# Fitting a minibinder to an HK97 gp10 family phage protein

This site on an HK97 gp10 family phage protein from Paenibacillus poses a mixed chemical problem. A binder must hydrogen-bond to a strand edge, cover hydrophobic side chains on several helices, and accommodate the charges scattered among them. All structures and shifts in binding described here are computed, with no measurement to confirm them.

Target sequence: MAVSVMGAITVDDPENLRKRLKDLEKEWPALMGRVLAEEAGKLAAMAAEHTPPLWAGSRRGWKTGPVKTGGALMSVDVYHPDPAAAKLEYGSRDGGGRQQGRFMLALAMSRLEREWPATLGQALDAMLSGKGGAGR

Starting binder: MLRRRLRGRDAEFDSEDSVRTLEAAGLALFDKSFPKGEDGEALRAKFLEILRERIREKREDADDDDGGRISALDVISAMIEAVDEVMEALRRAQ

Predicted structure:
């Protein structure tokens, strides 16, 4: 069936189902690495959207690190290097005034968590749909 | 510095919604392999029943150091086990 180039590949054999699941198991780390990198970029962009535009630390200072692999664990950091970012996030009482926390990272993370099942489902659907011949 | 670490195999992506998303993908693959019909619906129900039982067992076996959490690979392994069990049940019914 590897020679079918004309349409969607239809799975109708239980042994093929088992093979597709084994392939998913094997390909999962690469899929998750791509999804994590994409989600880190979205988190940085959403955090920037919640960052006050005139803040001296700059809304453009949000960064992503590389995807790191340690054994079975993958991770990626999203961060702002300005030391004042934590005060902006959580709030401060400096200067005798009251400065409310902006929670720009926490709000972005909450949205990302709400959207995560859809994000995962879309990635799985693209992988399992077998879009052969689409990329090289 | 203000930082958040996203982790792909740990608890941040092991929510109940994530497990259900993987279950739905497994069911979609099952449905492509087993035609619809009265017998197909029974097999589908059996597959899902076994899959959810295997996921429950993997959660019970999870190490307390990991907070009783399972990974996506644990769920995929449960799917493979469920397929194997459905096929065994079919062979015994013949």
């Amino acid at each position: 069936m590897a020679v079918s180039v004309m349409g969607a590949i239809t799975v109708d054999d239980p042994e093929n189902l088992r093979k597709r699941l084994k392939d998913l198991e094997k390909e999962w780390p690469a899929l998750m690495g791509r999804v994590l990198a994409e989600e880190a970029g979205k988190l940085a962009a959403m955090a920037a959207e919640h960052t006050p535009p005139l803040w001296a630390g700059s809304r453009r200072g949000w960064k992503t690190g590389p995807v790191k692999t340690g054994g079975a664990l993958m991770s990626v950091d999203v961060y702002h290097p300005d030391p004042a970012a934590a005060k902006l996030e959580y709030g401060s009482r400096d200067g005798g005034g009251r400065q409310q926390g902006r929670f720009m990272l926490a709000l972005a993370m909450s949205r990302l968590e709400r959207e995560w099942p859809a994000t995962l489902g879309q990635a799985l659907d693209a992988m399992l749909s077998g879009k052969g011949g689409a990329g090289r | 510095m203000l930082r958040r670490r996203l982790r792909g195999r740990d608890a941040e992506f092991d929510s109940e919604d994530s497990v259900r998303t993987l279950e739905a993908a497994g069911l979609a693959l099952f449905d492509k392999s087993f035609p619809k019909g009265e017998d197909g619906e029974a097999l589908r129900a059996k597959f899902l029943e076994i899959l959810r039982e295997r996921i429950r067992e993997k959660r019970e076996d999870a190490d307390d150091d990991d907070g009783g959490r399972i990974s996506a690979l644990d769920v995929i392994s449960a799917m493979i086990e469920a397929v194997d069990e459905v096929m065994e049940a079919l062979r015994r019914a013949q």

Each step is compared with the baseline, the best design so far, and its edits are discarded unless stated otherwise. Residues belong to the binder unless assigned to the target.

## Glutamate in place of Leu2, lysine in place of Arg9, glutamine in place of Asp84

Problem: What follows from editing the strand, its adjoining loop and the third helix?

Solution: The model finds binding about as likely. Glu2 keeps the backbone bond to target His80 and hydrogen-bonds to target Tyr90, perhaps offsetting repulsion from target Glu89. Lys9 loses target Ala72, and Gln84 gives up the salt bridge to target Arg18.

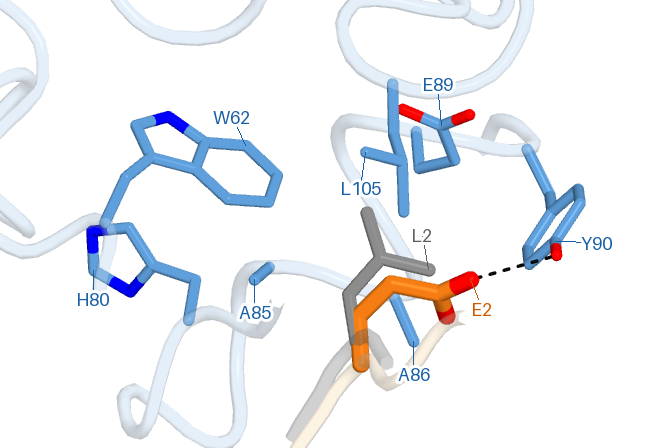
Glutamate (orange) in place of Leu2 (gray), with target His80, Glu89 and Tyr90 (blue). Only one of the repeated predictions is pictured each time, with dashes for its possible hydrogen bonds; the discussion ignores those that don't recur across predictions.

## Phenylalanine in place of Arg3, methionine in place of Leu73, arginine in place of Met79

Problem: How does moving a positive charge from strand to third helix fare?

Solution: By the model, binding is much less likely. No reliable arrangement emerges, so the new contacts are unknown. Removing Arg3's salt bridge to target Asp77, or putting charge where Met79 met target Leu21, could contribute.

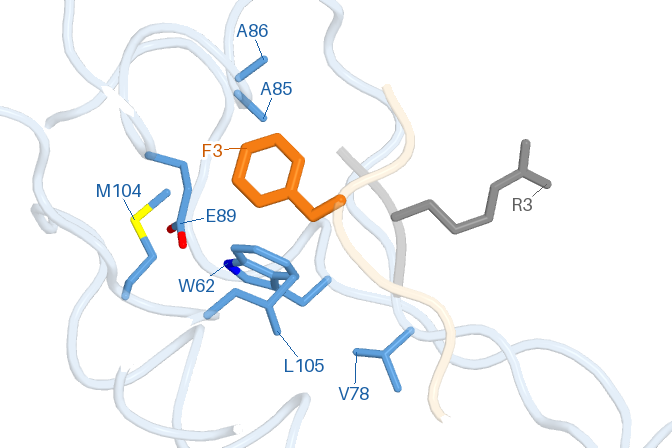
Phenylalanine in place of Arg3, with target Trp62, Val78 and Leu105.

## Valine in place of Leu6, glutamine in place of Leu22, phenylalanine in place of Leu73

Problem: What happens when these leucines change size or polarity?

Solution: Predicted binding becomes far less likely. The shorter Val6 keeps its backbone bond but loses packing against target Glu39, Ala40, Leu43, Val76 and Met109. Polar Gln22 leaves target Trp28 and only grazes target Leu124, while Phe73 retains leucine's partners. Lost hydrophobic burial is a plausible cause.

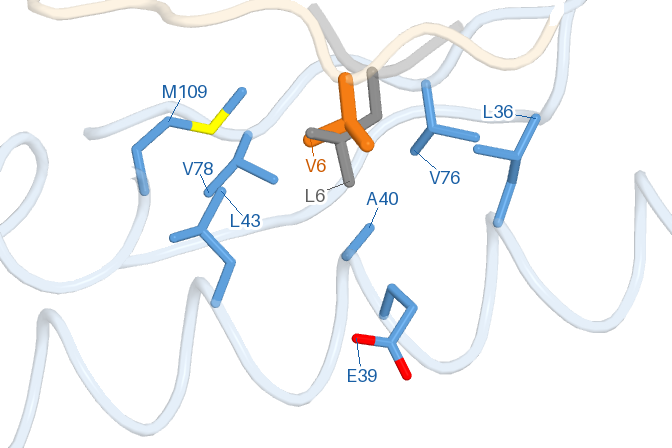
Valine in place of Leu6, with target Ala40, Leu43, Val76 and Met109.

## Serine in place of Thr21, phenylalanine in place of Leu22, leucine in place of Ala72

Problem: Does redistributing bulk across the first and third helices matter?

Solution: The computed likelihood of binding hardly moves. Ser21 shifts from target Leu120 to target Pro117, and Phe22 loses target Trp28 and Leu124. Leu72 may compensate, keeping target Trp28 while reaching target Met32 and Leu120.

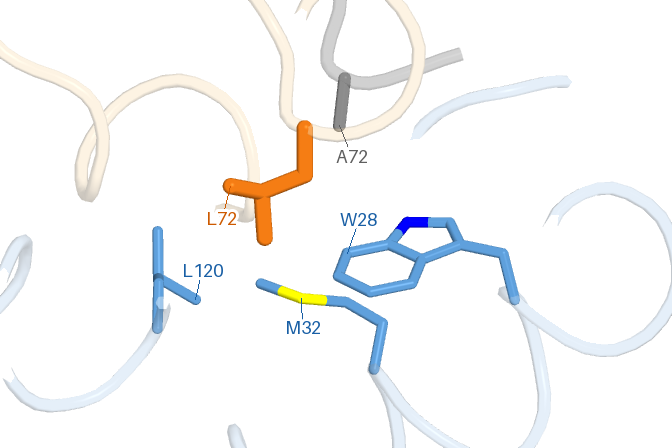
Leucine in place of Ala72, with target Trp28, Met32 and Leu120.

## Isoleucine in place of Arg7, alanine in place of Gly8, asparagine in place of Ile76

Problem: What comes of a greasier strand end and a more polar third helix?

Solution: This design is less likely to bind, by the model. Ile76 covered target Leu24, Glu25 and Trp28; asparagine keeps only the first and bonds to the backbone of target Leu21. That loss may outweigh new packing by Ile7 on target Leu73 and Ala8 on target Leu36.

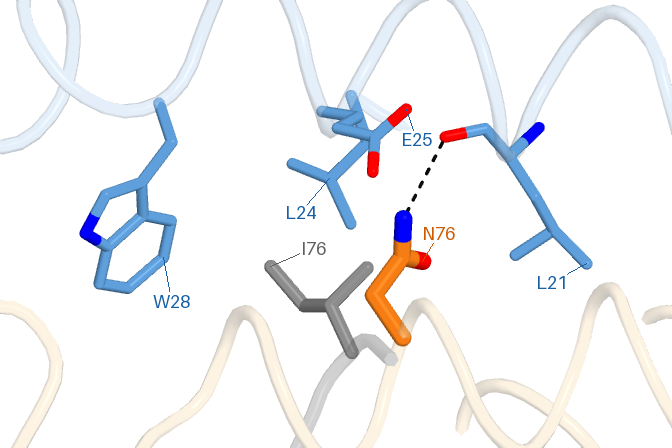
Asparagine in place of Ile76, with target Leu21, Leu24, Glu25 and Trp28.

## Glutamine in place of Arg4, leucine in place of Ala72, threonine in place of Ile80

Problem: How do a neutralized strand position and a reshaped third helix combine?

Solution: Binding is predicted to be about equally likely. Gln4 loses the salt bridge to target Glu113 but keeps its backbone bond and adds target Leu43. The smaller Thr80 releases target Arg18 and Leu21, possibly balanced by Leu72 reaching target Leu120.

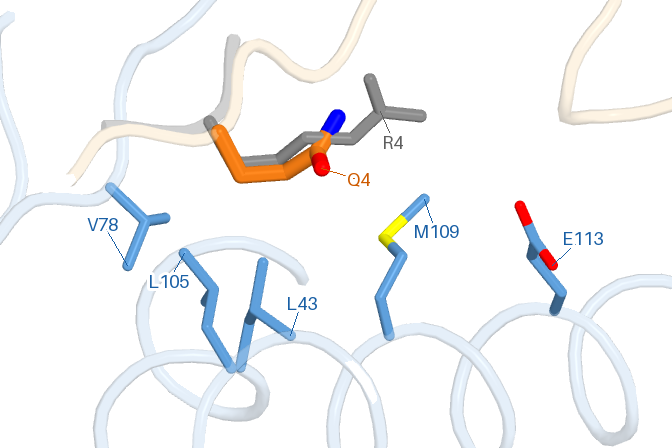
Glutamine in place of Arg4, with target Leu43, Val78 and Glu113.

## Aspartate in place of Leu29, tyrosine in place of Lys32, glutamate in place of Met79

Problem: What do two acids and an aromatic ring do on the helices?

Solution: They make binding less likely in the model. Asp29 forms a salt bridge with target Arg20 but abandons target Leu21 and Leu128. Glu79 brings charge against target Leu21, and Tyr32 makes little contact. These target leucines probably prefer nonpolar cover.

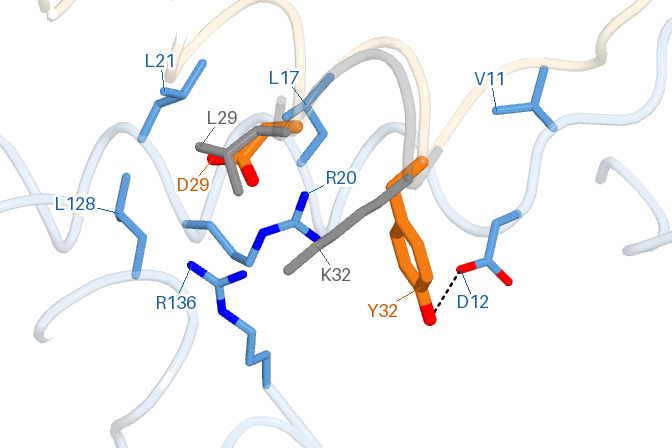
Aspartate in place of Leu29 and tyrosine in place of Lys32, with target Arg20, Leu21 and Leu128.

## Methionine in place of Leu22, lysine in place of Ile76, phenylalanine in place of Met87

Problem: How do these hydrophobic helix positions respond?

Solution: The model rates binding far less likely and cannot place the binder with confidence. Lysine may suit Ile76's largely nonpolar seat by target Leu24 and Trp28 poorly, though the other edits could share responsibility.

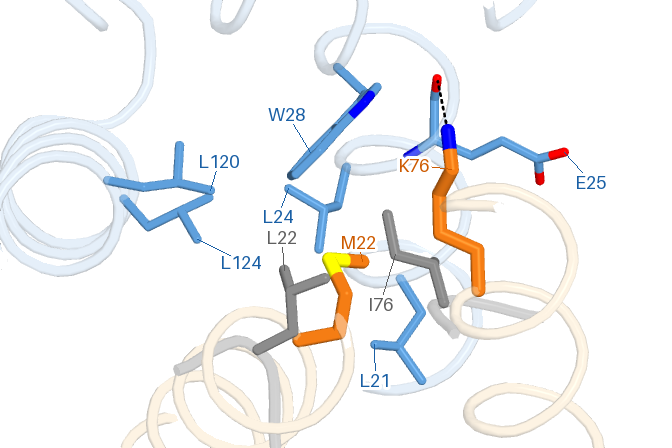
Lysine in place of Ile76 and methionine in place of Leu22, with target Leu24, Trp28 and Leu124.

## Lysine in place of Arg7 and Arg9, glutamate in place of Ile76

Problem: What if position 76 turns acidic, alongside two charge-preserving edits?

Solution: Binding is again much less likely, by the model, with no dependable structure. Arg7 made little contact and Lys9 was tolerated earlier, so suspicion falls on glutamate, which would face hydrophobic residues and target Glu25.

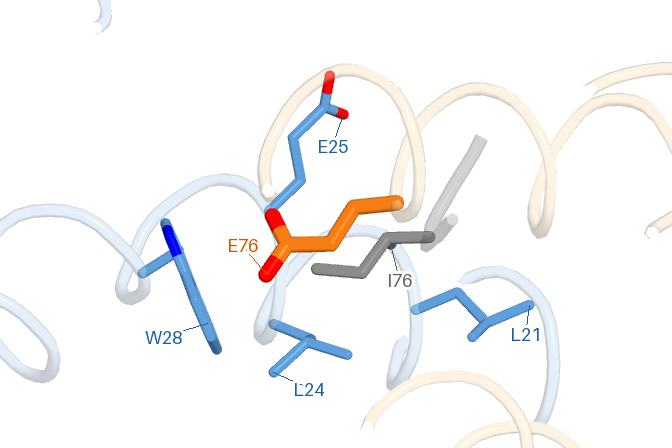
Glutamate in place of Ile76, with target Leu24, Glu25 and Trp28.

## Leucine in place of Arg5, lysine in place of Ser33, glutamine in place of Asp84

Problem: What does rearranging charge across the strand and helices do?

Solution: The design is predicted to be less likely to bind. Leu5 still touches target Asp77 but cannot form arginine's salt bridge, and Lys33 only brushes target Leu17, where serine packed. Gln84 also loses a salt bridge, although an earlier step tolerated that edit.

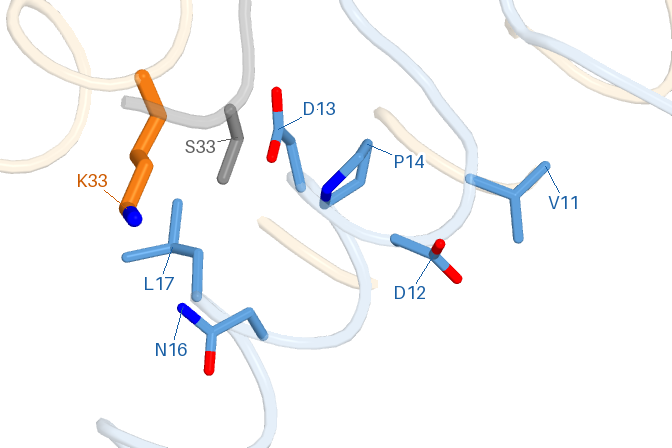
Lysine in place of Ser33, with target Asn16 and Leu17.

## Aspartate in place of Ser18 and Leu73, methionine in place of Ser33

Problem: How do short acids and a flexible nonpolar side chain suit the helices?

Solution: Modelled binding is far less likely. Asp18 loses the hydrogen bond to target Trp116, and Asp73 no longer covers target Trp28, while Met33 keeps target Leu17. Disengaging from both tryptophans may explain the drop.

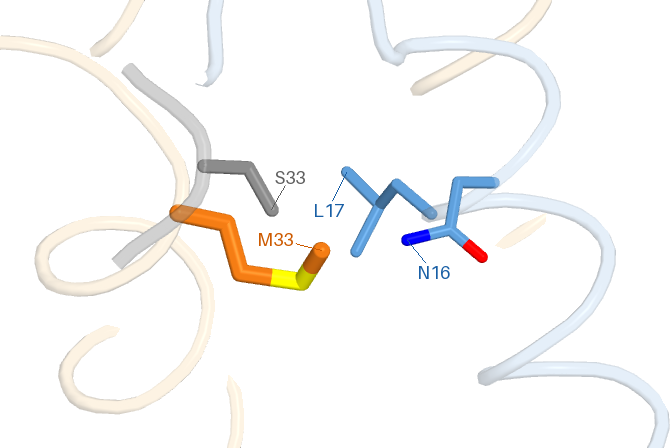
Methionine in place of Ser33, with target Asn16 and Leu17 and the old binder overlaid on the new pose.

## Aspartate in place of Gly8 and Lys36, glutamate in place of Ser33

Problem: What results from adding acids to two loops and the first helix?

Solution: The design is more likely to bind, by the model, and becomes the baseline with all three edits. Asp8 keeps glycine's backbone bond to target Met74, adds another hydrogen bond there and lies against target Met32. Glu33 retains target Leu17 and hydrogen-bonds to target Asn16. Position 36 has no lasting contact before or after. The added bonds may help, but no edit is tested alone.

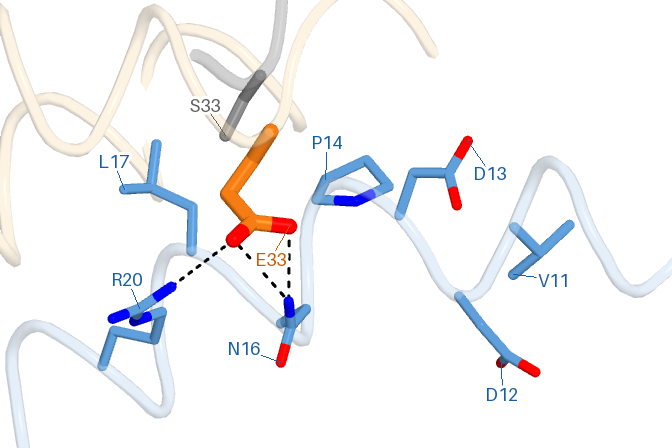
Glutamate in place of Ser33, with target Asn16, Leu17 and Arg20.

## Isoleucine in place of Leu29, arginine in place of Lys32, aspartate in place of Leu73

Problem: How do two conservative first-helix edits fare with a third-helix acid?

Solution: Together they leave binding less likely in the model. Ile29 adds target Leu17 and Leu21, and Arg32 bonds to the backbone of target Leu128 while staying near the like-charged target Arg20. Asp73 nearly loses target Trp28, the likeliest cost.

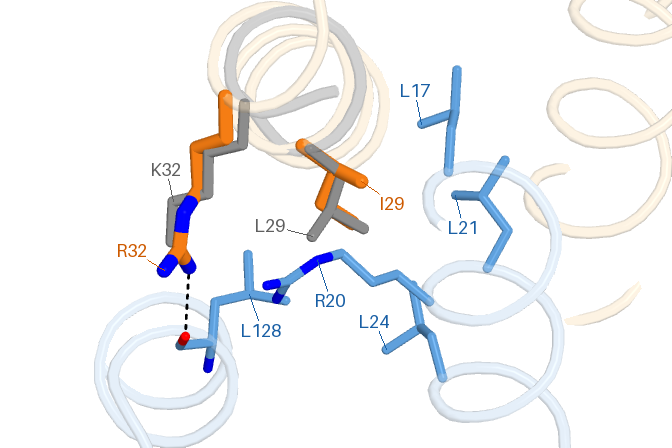
Isoleucine in place of Leu29 and arginine in place of Lys32, with target Arg20, Leu21 and Leu128.

## Serine in place of Ala11, asparagine in place of Asp14, isoleucine in place of Leu29

Problem: What if Ile29 comes with two loop edits instead?

Solution: Binding is predicted to be more likely, and all three edits enter the baseline. Ile29 keeps target Arg20 and Leu128 and adds target Leu21. Neither Ser11 nor Asn14 holds a target contact, but nearby Phe13 gains a backbone hydrogen bond to target Trp116. Closer helix packing, a resettled loop, or both could be responsible.

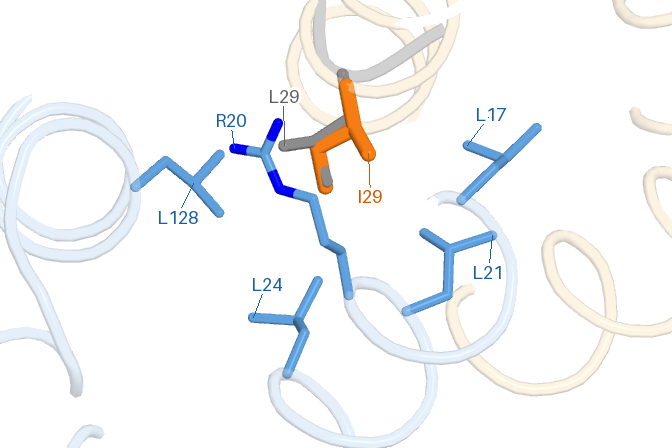
Isoleucine in place of Leu29, with target Arg20, Leu21 and Leu128.

## Glutamine in place of Arg5, glycine in place of Arg9, tryptophan in place of Leu73

Problem: What follows from removing two arginines and enlarging position 73?

Solution: By the model, the design is much less likely to bind. Gln5 reduces the salt bridge with target Asp77 to a hydrogen bond, and Gly9 loses target Leu73. Binder Trp73 touches more of the target, yet hydrogen bonds to target Trp116 and Asn16 disappear, suggesting a shifted fit.

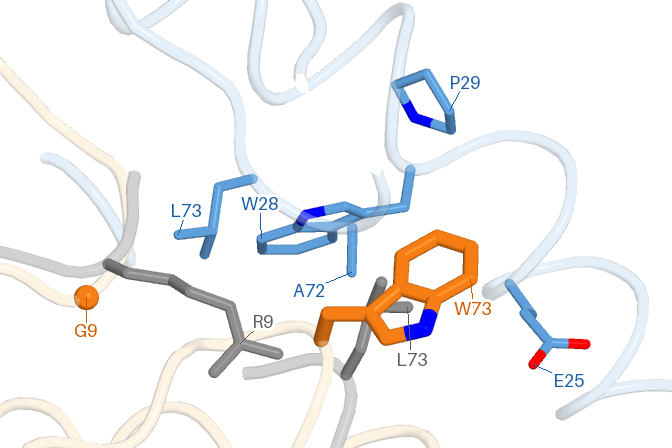
Tryptophan in place of binder Leu73 and glycine in place of Arg9, with target Trp28, Pro29 and Leu73.

## Proline in place of Leu2, glutamate in place of Lys32, glutamine in place of Leu73

Problem: How do a strand proline, a reversed charge and a helix amide combine?

Solution: Computed binding is far less likely. Pro2 keeps its backbone bond but loses target Tyr90 and Leu105. Gln73 bonds to the backbone of target Glu25 while setting a polar group against target Trp28. Poorer hydrophobic cover may outweigh Glu32's new salt bridge to target Arg20.

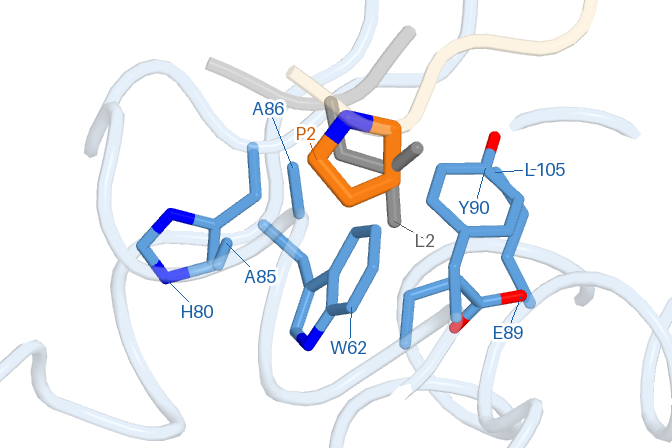
Proline in place of Leu2, with target His80, Tyr90 and Leu105.

## What this target wants

The best design carries Asp8, Ser11, Asn14, Ile29, Glu33 and Asp36. By the model, it is far more likely to bind than the starting binder.

Final binder: MLRRRLRDRDSEFNSEDSVRTLEAAGLAIFDKEFPDGEDGEALRAKFLEILRERIREKREDADDDDGGRISALDVISAMIEAVDEVMEALRRAQ

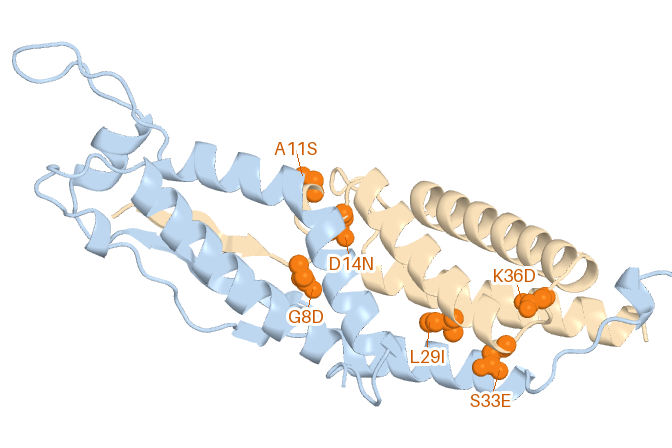
The final complex, with the target pale blue, the binder pale orange and side chains that differ from the start as orange spheres.

The predictions favor a binder whose positions 2, 4, 6 and 8 pair with the backbone of target His80, Val78, Val76 and Met74. Along that strand, leucine at 6 fills a hydrophobic pocket, and arginines at 3 and 5 meet target Asp77. On the helices, they favor aliphatic side chains: Ile29 against target Leu21 and Leu128, and Leu73 and Ile76 around target Trp28. Acids appear welcome at 8 and 33, where they add hydrogen bonds and where Glu33 ultimately pairs with target Arg20.

The predictions argue against shortening Leu6, putting an acid at 29, or making 76 polar or charged. Every step replacing binder Leu73 also fares worse, even with another hydrophobic residue. Because the edits come in groups, these preferences are inferences, but they suggest adding polar contacts only where the hydrophobic packing stays intact.